# Refining a nanobody against a nuclear transport factor 2 family protein

The target is a nuclear transport factor 2 family protein from Bacillaceae. The site spans helices, strands and loops, including a tail near the C-terminus. Every structure and outcome here is computed rather than measured, so read each effect on binding as a prediction.

Target sequence: MKVSNVSNLVRQYFTAYETKNKKTLDVLLSENFQFNSPVDDHINKKAYLQRCWPSSKHIQAYDIQNLLADGNEAVIRYECWLKSGTSYRNMEYFKIVGDKIEEIDVYFGYDLRKEFFSSAEGGNDG

Starting nanobody: QVQLQESGGGLVQAGGSLRLSCAGSGRTNIIVAMAWFRQAPGKEREFVSSINTITGRTVYRDSVKGRFTIARDNAANAVYLQMNSLKPEDTAVYYCAAEIIMIFETYWGQGTQVTVSS

Co-folded model of the target and the binder:
């Protein structure tokens, strides 16, 4: 069984989030890094570290479901467990150039039926 | 990242109306739901109403159904609570809350006092 260089870099990225290791993340991302998501689209490395990285403090663990790599690209399917006890599911695309992550595209597995403020026990009387 | 500021509270006689506003600033594009809560002295904070900012679905505490209406103004990044037929038991500090995408962290405003006199 072989684990490609691309798969190792992607796993290290998620480990950096789990361990809150910003220095490791900075090393993994290329200086030309571009990040895309439904809420932060076409942002560079500096903006990504400022806007997106702070969410790492809320993450308990990633449960990687599939990591599929081909050439210099990978797609990952995972469930992310938050310290609050809730979770979400996402898919992400990775492009690798010169042993650095060059691009990440995030596709949210947002559940439109999710109820918000459900921990506020006085909220719904009926 | 997200800041919330309530306004529109005040003193009103029973049967009157008030319109509360909650203005969001900062990274408001990450907000997926907004809500109003209230807290009377010596009581626990209680849910009043919410709106899902993606679907537009609203939820109301039963005791305010038909009297209160929550609405969002996307252009102004604001949520409103129209409170009609006010009763003395509606007297409380009203708080705006927002939940953000993915991490579901709740951000709270500072609160606005609503006092309903008989």
């Amino acid at each position: 069984m072989k684990v490609s260089n691309v798969s190792n870099l992607v796993r290290q990225y998620f480990t950096a989030y789990e361990t809150k290791n910003k220095k490791t993340l900075d090393v993994l991302l290329s200086e030309n890094f571009q990040f895309n998501s439904p809420v932060d689209d076409h942002i560079n490395k500096k903006a990504y570290l400022q806007r997106c990285w702070p969410s790492s403090k809320h993450i308990q663990a990633y449960d990687i479901q599939n990591l599929l790599a081909d050439g210099n690209e990978a797609v990952i399917r995972y469930e992310c467990w938050l310290k609050s006890g809730t979770s979400y599911r996402n898919m992400e695309y990775f492009k690798i150039v010169g042993d650095k992550i060059e691009e990440i595209d995030v596709y949210f597995g947002y559940d439109l039926r999710k109820e918000f403020f459900s921990s506020a026990e006085g909220g719904n009387d009926g | 990242q997200v800041q919330l500021q309530e306004s529109g509270g005040g003193l009103v006689q029973a049967g009157g109306s008030l319109r509360l506003s909650c203005a969001g600033s900062g990274r408001t594009n990450i907000i997926v739901a907004m809500a109003w809560f209230r807290q009377a002295p010596g009581k626990e904070r209680e849910f009043v109403s919410s709106i899902n900012t993606i679907t537009g679905r609203t939820v109301y505490r039963d005791s305010v159904k038909g009297r209160f209406t929550i609405a969002r103004d996307n252009a102004a990044n604001a949520v409103y609570l129209q409170m009609n037929s006010l009763k003395p038991e509606d007297t409380a500090v009203y708080y705006c809350a927002a939940e953000i995408i993915m991490i579901f962290e709740t951000y709270w405003g500072q609160g606005t006092q609503v006092t309903v006199s008989s």

Numbering runs sequentially along each chain, without an antibody scheme. At the start, the nanobody's first binding loop, CDR1, reaches target Val39 and Asp40. All three CDRs meet the tail, and CDR3 also lies against the helices and strands.

Each candidate is built on and compared with the template, the best design so far. Edited residues always belong to the nanobody.

## 1. Positions 33, 54, 98 and 103

Problem: The edits are Ala33 to Ile, Ile54 to His, Ala98 to Val and Ile103 to Ala. Ala33 rests on target Phe116 and Phe117, Ile54 on target Tyr110, and Ile103 on target Ser55 and His58, while Ala98 grazes target Phe117. How does the candidate fare?

Solution: It ranks lower, so the start remains the template. It cannot be placed reliably on the target, leaving no contacts to show which edit is responsible.

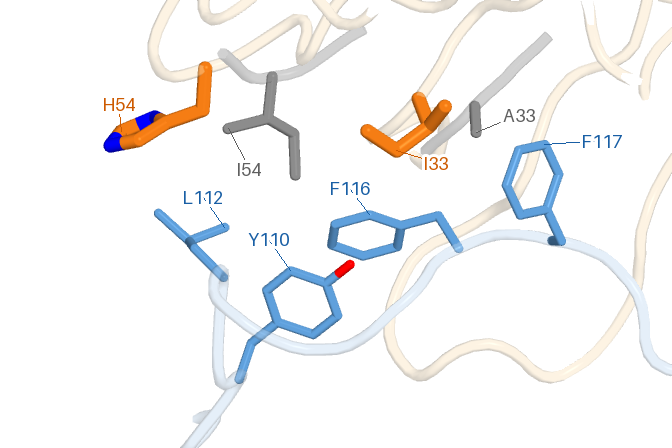
Ala33 to Ile and Ile54 to His near target Tyr110, Phe116 and Phe117, with old side chains gray, new ones orange and target residues blue. Throughout, dashed lines are the polar contacts of just the one model drawn; some don't hold up in repeat predictions, and the text doesn't count them.

## 2. Positions 52, 102, 103 and 106

Problem: Asn52 skims target Tyr110, Leu112 and Phe116, and Thr106 skims target Phe117. Met102 lies on target Tyr88 and Phe108, and Ile103 on target Ser55 and His58. What follows from Asn52 to Pro, Met102 to Gln, Ile103 to Tyr and Thr106 to Ile?

Solution: The candidate ranks higher and becomes the template. In a shifted pose, Pro52 meets target Phe116 and Ile106 meets target Phe117. Positions 102 and 103 keep their partners, while Gln102 adds a hydrogen bond to target Asn90 and Tyr103 reaches target Ile59, Leu82 and Tyr88. Fuller packing and a paired amide probably help, though no edit is isolated.

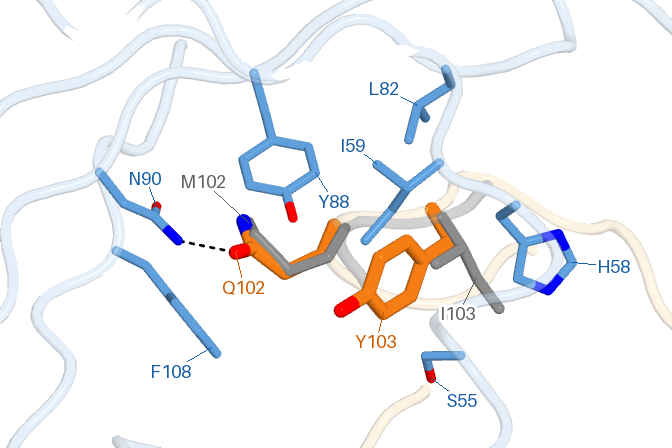
Met102 to Gln and Ile103 to Tyr among target His58, Ile59, Leu82, Tyr88 and Asn90.

## 3. Position 27

Problem: Arg27 in CDR1 forms a salt bridge with target Asp40. What does Arg27 to Ser do?

Solution: The ranking is lower. Short, neutral serine finds no lasting partner, and hydrogen bonds gained elsewhere apparently fail to replace the charge pair.

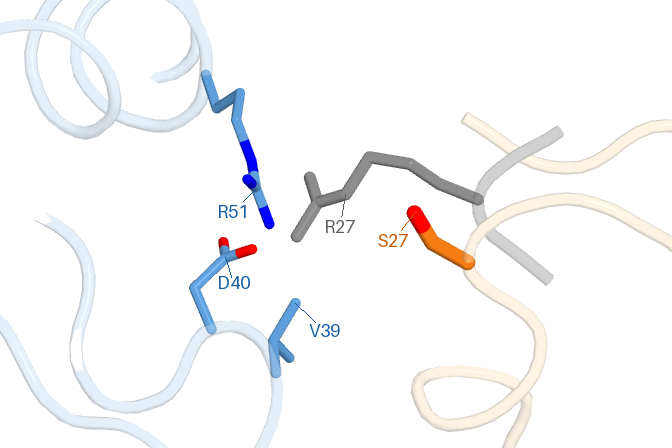
Arg27 to Ser beside target Val39, Asp40 and Arg51.

## 4. Positions 30, 50, 52 and 103

Problem: Take Ile30 to Val, Ser50 to Val, Pro52 to Leu and Tyr103 to Lys. The old residues touch target Val39, Phe117, Phe116 and the patch around Ile59, respectively. Where does this combination land?

Solution: It ranks far lower, with no dependable binding arrangement. Putting a charge against a largely nonpolar patch may be costly, but the other edits could also contribute.

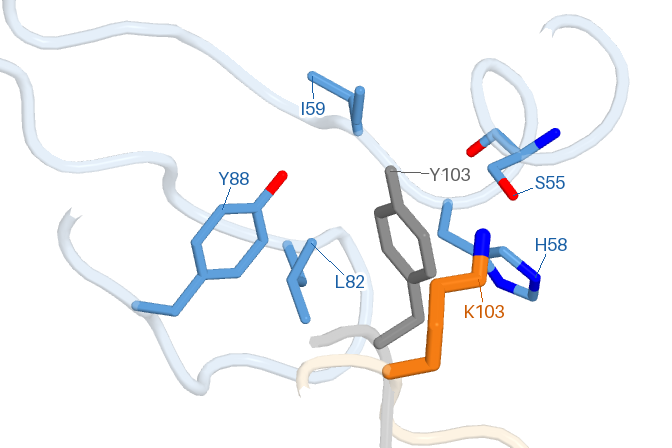
Tyr103 to Lys, laid onto the earlier design's pose, near target His58, Ile59, Leu82 and Tyr88.

## 5. Position 27

Problem: Arg27 still pairs with target Asp40. How does Arg27 to Phe compare?

Solution: This candidate ranks far lower, and its position on the target is uncertain. A likely cause is that a nonpolar ring cannot complement aspartate's charge.

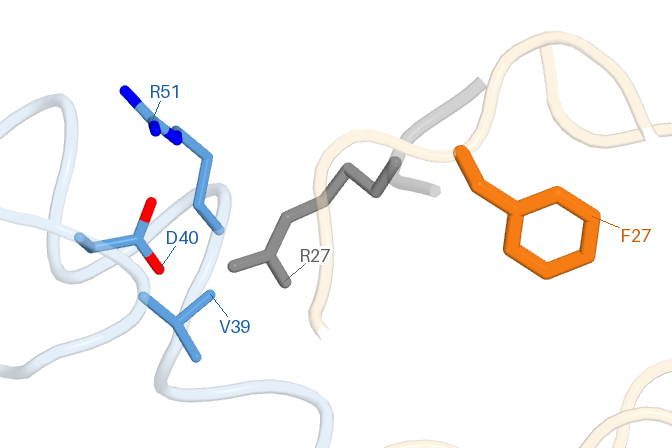
Arg27 to Phe beside target Val39, Asp40 and Arg51.

## 6. Position 32

Problem: Val32 in CDR1 leans on target Phe116. What comes of Val32 to Arg?

Solution: It ranks higher, and Arg32 joins the template. Arginine keeps the ring contact and hydrogen-bonds to the backbone of target Lys114, although nanobody Glu99 loses its salt bridge to that lysine. A long stem with a polar tip seems to suit a spot offering both ring and backbone.

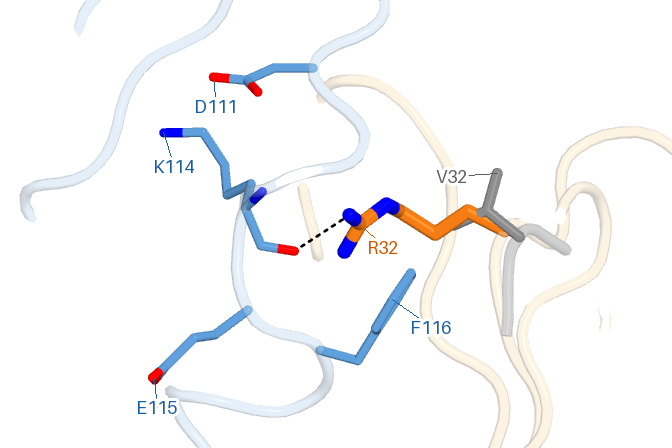
Val32 to Arg near target Lys114, Glu115 and Phe116.

## 7. Position 27

Problem: In this template, Arg27 pairs with target Asp40 and lies against target Arg51. What is the effect of Arg27 to Trp?

Solution: The result ranks far lower. Tryptophan holds no steady contact, and nanobody Asn29 loses its hydrogen bond to the backbone of target Val39. Beyond removing the charge, the bulky ring may disturb CDR1.

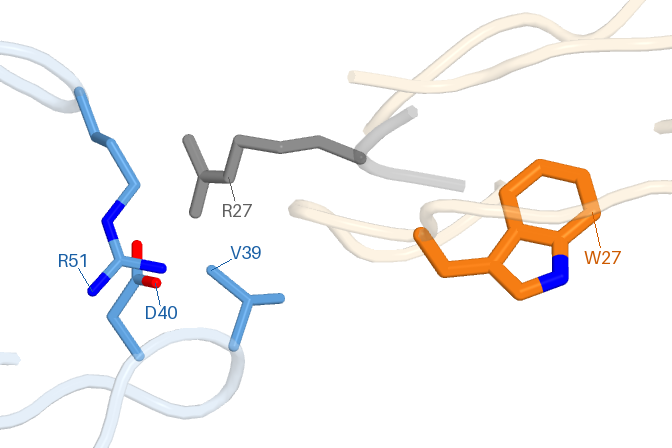
Arg27 to Trp beside target Val39, Asp40 and Arg51.

## 8. Position 27

Problem: Arg27 again starts against target Asp40 and Arg51. How does Arg27 to Ser fare with Arg32 present?

Solution: Once more it ranks lower. Serine only brushes target Val39, and nanobody Asn29 loses its hydrogen bond there. The arginine at 32 apparently cannot substitute for the one at 27.

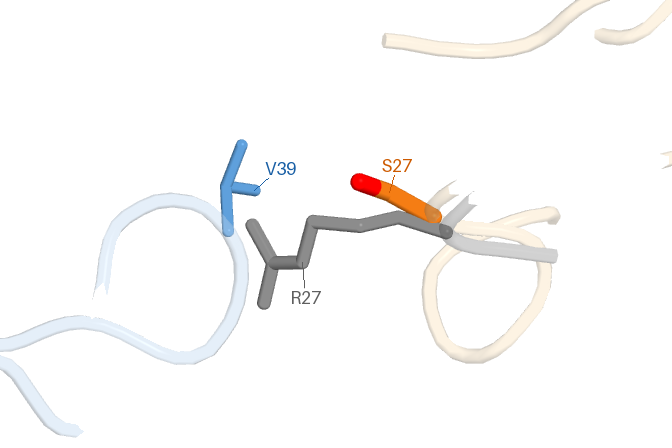
Arg27 to Ser near target Val39, with the old binder laid onto the new pose.

## 9. Positions 52 and 101

Problem: Pro52 in CDR2 contacts target Phe116, and Ile101 in CDR3 contacts target Val39 and Phe108. What happens with Pro52 to Leu and Ile101 to Leu?

Solution: Together they rank far lower. Leu52 retains target Phe116, Leu101 trades target Val39 for Tyr110, and nanobody Arg32 loses its hydrogen bond. Both positions stay nonpolar, so shape or proline's rigidity may matter.

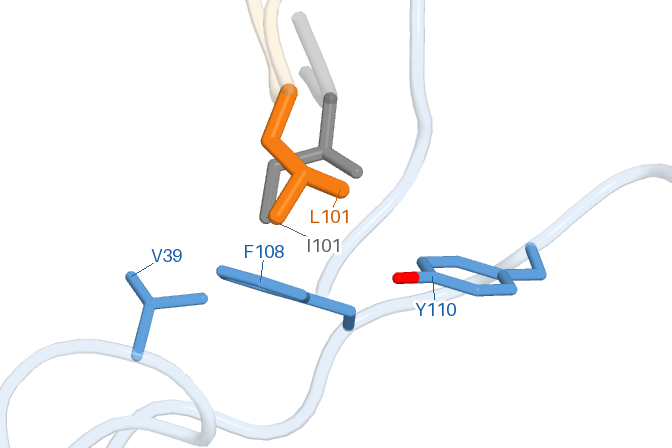
Ile101 to Leu among target Val39, Phe108 and Tyr110.

## 10. Positions 29, 32, 34 and 97

Problem: The edits are Asn29 to Arg, Arg32 to Met, Met34 to Ile and Ala97 to Val. Asn29 and Arg32 bond to the target backbone at Val39 and Lys114, respectively. Ala97 sits against target Phe117, which Met34 hardly reaches. What is the outcome?

Solution: The candidate ranks lower and adopts a different pose. Met32 meets target Tyr88 and Ile34 meets target Phe116 and Phe117, while Arg29 and Val97 lack stable partners. The lost hydrogen bonds may contribute, but the rearrangement obscures individual effects.

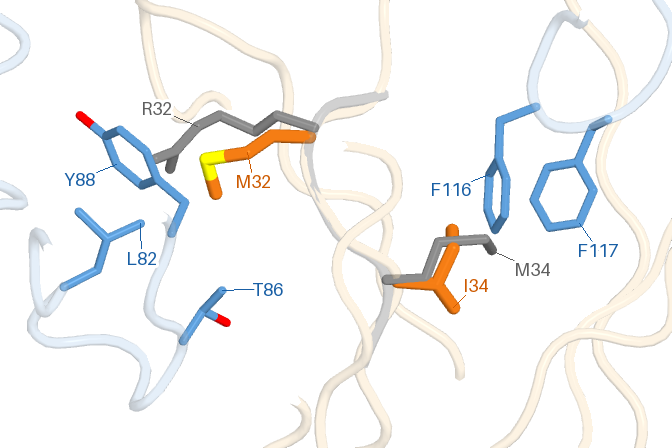
Arg32 to Met and Met34 to Ile near target Tyr88, Phe116 and Phe117, with the old binder laid onto the new pose.

## 11. Positions 34 and 100

Problem: Met34 in CDR1 grazes target Phe117, and Ile100 in CDR3 has no regular target partner. What do Met34 to Asn and Ile100 to Thr bring?

Solution: They rank higher, and both are carried forward. Neither gains a contact. Nanobody Tyr103 regains target Leu82, while nanobody Arg32 loses its bond to target Lys114. These contacts do not explain the gain.

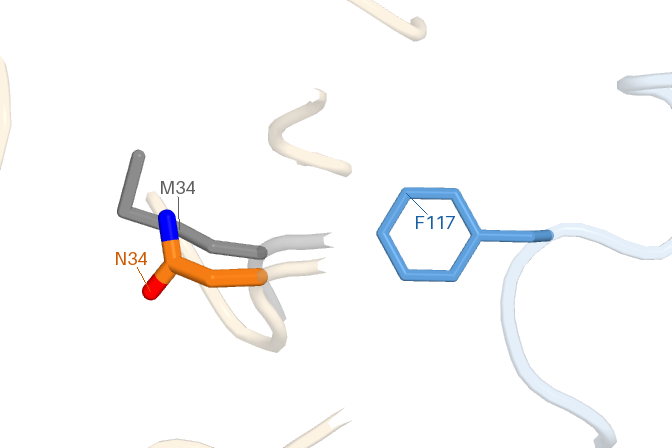
Met34 to Asn near target Phe117.

## 12. Position 33

Problem: Ala33 in CDR1 sits against target Phe116 and Phe117. How does Ala33 to Thr rank?

Solution: It ranks far lower. Threonine touches the same rings, but nanobody Phe37 loses target Ala120, and nanobody Ile101 swaps target Val39 for Tyr110. A larger, branched, polar side chain probably fits this spot poorly.

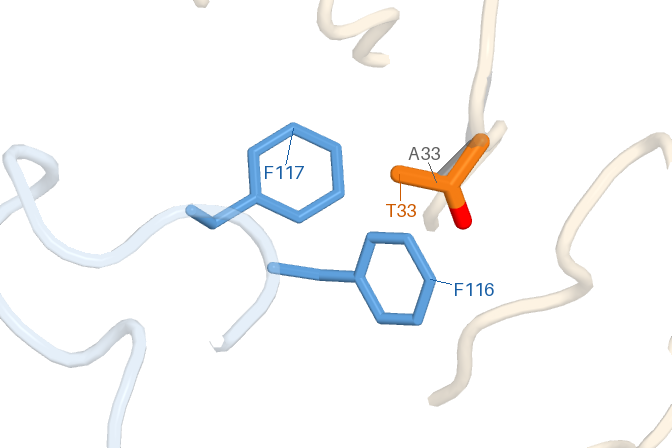
Ala33 to Thr against target Phe116 and Phe117.

## 13. Positions 32, 52, 102 and 104

Problem: Arg32 now bonds to the backbone of target Glu115 and, like Pro52, touches target Phe116. Gln102 bonds to target Asn90, and Phe104 lies on target Leu82, Thr86 and Lys114. What about Arg32 to Ile, Pro52 to Asn, Gln102 to Met and Phe104 to Tyr?

Solution: This set ranks far lower. Ile32 and Met102 still pack against aromatic target residues but lack the hydrogen bonds, and Asn52 scarcely reaches target Phe116. Tyr104 keeps the old partners. The losses plausibly add up.

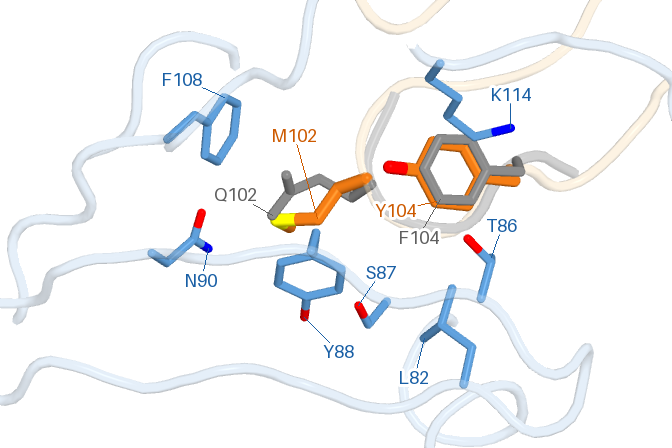
Phe104 to Tyr and Gln102 to Met near target Leu82, Thr86, Tyr88, Asn90 and Lys114.

## 14. Positions 30, 97, 102 and 103

Problem: Consider Ile30 to Phe, Ala97 to Gly, Gln102 to Ser and Tyr103 to Gly. The old residues engage target Val39, Phe117, Asn90 and the Ile59 patch, respectively. Which way does the ranking go?

Solution: It goes far lower, and no trustworthy pose emerges. Trimming CDR3 probably removes packing and loosens the loop, though Phe30 may also interfere.

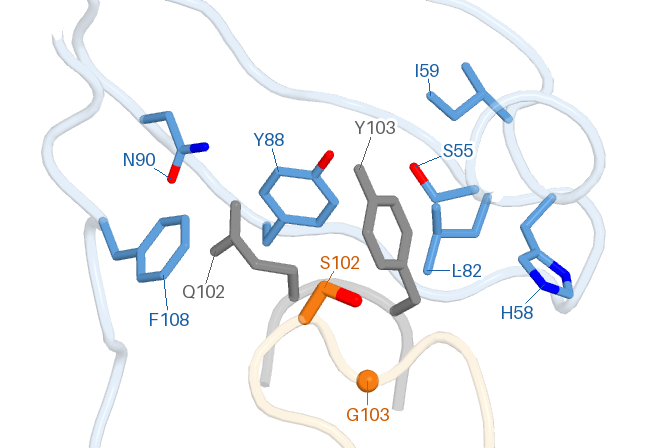
Tyr103 to Gly and Gln102 to Ser near target His58, Ile59, Tyr88 and Asn90.

## 15. Positions 33, 59, 104 and 106

Problem: Ala33 touches target Phe116 and Phe117, and Val59 has no steady partner. Phe104 touches target Leu82, Thr86 and Lys114, and Ile106 touches target Phe117 and Ala120. What results from Ala33 to Met, Val59 to Ile, Phe104 to Tyr and Ile106 to Phe?

Solution: The candidate ranks far lower, and its pose shifts. Met33 meets target Glu115 and Phe117, Tyr104 loses target Lys114, and Phe106 loses target Ala120. Nanobody Arg32 also lets go of the tail. Crowding at 33 would fit candidate 12, but is not isolated here.

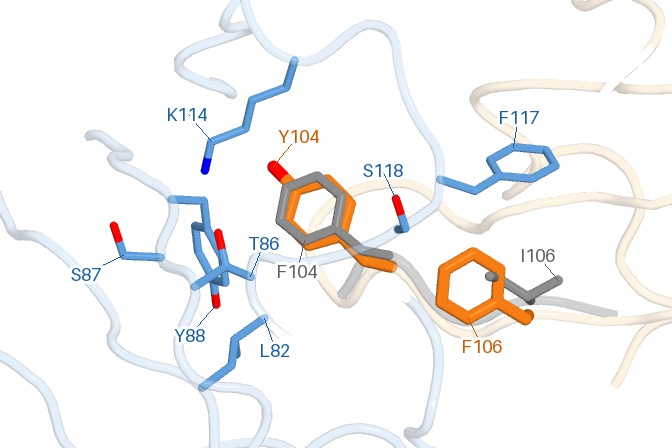
Phe104 to Tyr and Ile106 to Phe near target Leu82, Thr86, Lys114 and Phe117.

## 16. Positions 27 and 103

Problem: Arg27 pairs with target Asp40, while Tyr103 covers target Ser55, His58, Ile59, Leu82 and Tyr88. How do Arg27 to Lys and Tyr103 to Asn fare?

Solution: The pair ranks far lower. Lysine preserves the salt bridge, but Asn103 touches only target His58. Losing the ring's broad packing is the likelier cause, although lysine is untested alone.

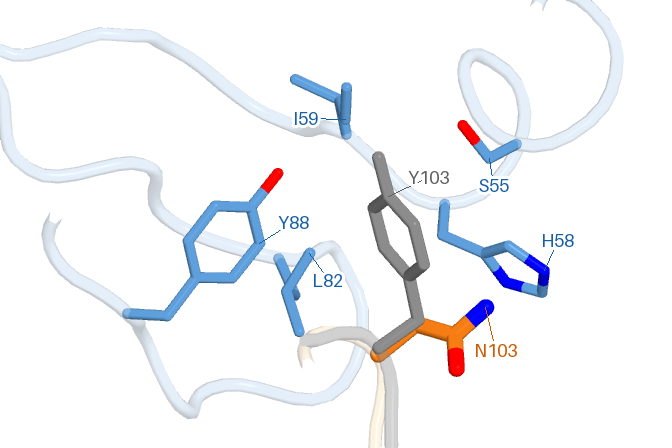
Tyr103 to Asn among target Ser55, His58, Ile59, Leu82 and Tyr88.

## 17. Positions 29, 32, 34 and 102

Problem: Asn29, Arg32 and Gln102 hydrogen-bond to target Val39, Glu115 and Asn90, respectively, and Asn34 skims target Phe117. What follows from Asn29 to Ser, Arg32 to Val, Asn34 to Met and Gln102 to Met?

Solution: The candidate ranks far lower. Ser29 has no lasting contact, Val32 keeps only target Phe116, Met34 still skims target Phe117, and Met102 merely brushes target Val39 and Ser55. Lost hydrogen bonds and reduced CDR3 packing probably outweigh contacts gained elsewhere.

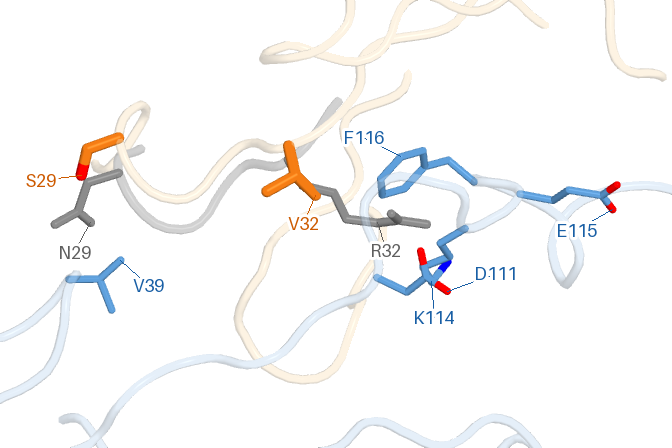
Arg32 to Val and Asn29 to Ser near target Val39, Glu115 and Phe116.

## The resulting design

Candidate 11 is the best overall and ranks far higher than the start, with moderate confidence in its predicted interface. It carries Val32 to Arg, Met34 to Asn, Asn52 to Pro, Ile100 to Thr, Met102 to Gln, Ile103 to Tyr and Thr106 to Ile.

Final sequence: QVQLQESGGGLVQAGGSLRLSCAGSGRTNIIRANAWFRQAPGKEREFVSSIPTITGRTVYRDSVKGRFTIARDNAANAVYLQMNSLKPEDTAVYYCAAETIQYFEIYWGQGTQVTVSS

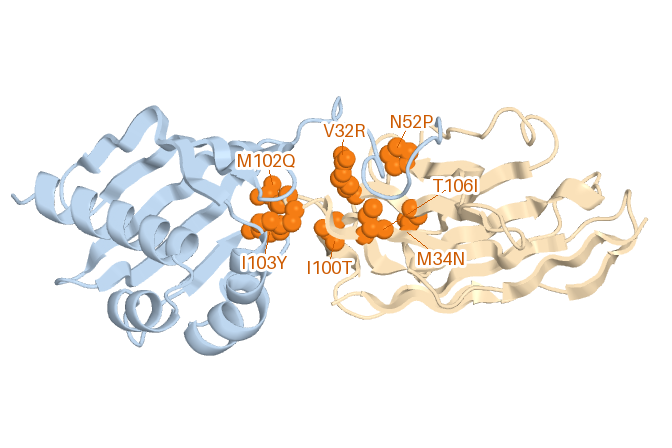
The whole final complex, with the target pale blue, the nanobody pale orange and side chains that differ from the start as orange spheres.

## What this target wants from a binder

The predictions favor a close fit around target Phe116 and Phe117, supplied by small nanobody residues such as Ala33, Ala35 and Ala97, alongside Phe37, Pro52 and Ile106. At nanobody position 32, they favor arginine, which can both pack and bond to the tail's backbone.

Against the helices and strands, they favor a CDR3 with nonpolar Ile101 and Phe104, a broad aromatic Tyr103, and the Gln102 amide facing target Asn90. These preferences come from combined edits, as does the unexplained gain with Asn34 and Thr100.

Single edits give the clearest guidance on what to avoid. For predicted binding, avoid replacing nanobody Arg27 with a neutral residue opposite target Asp40, especially a bulky aromatic one, and avoid enlarging nanobody Ala33, where even threonine ranks far lower.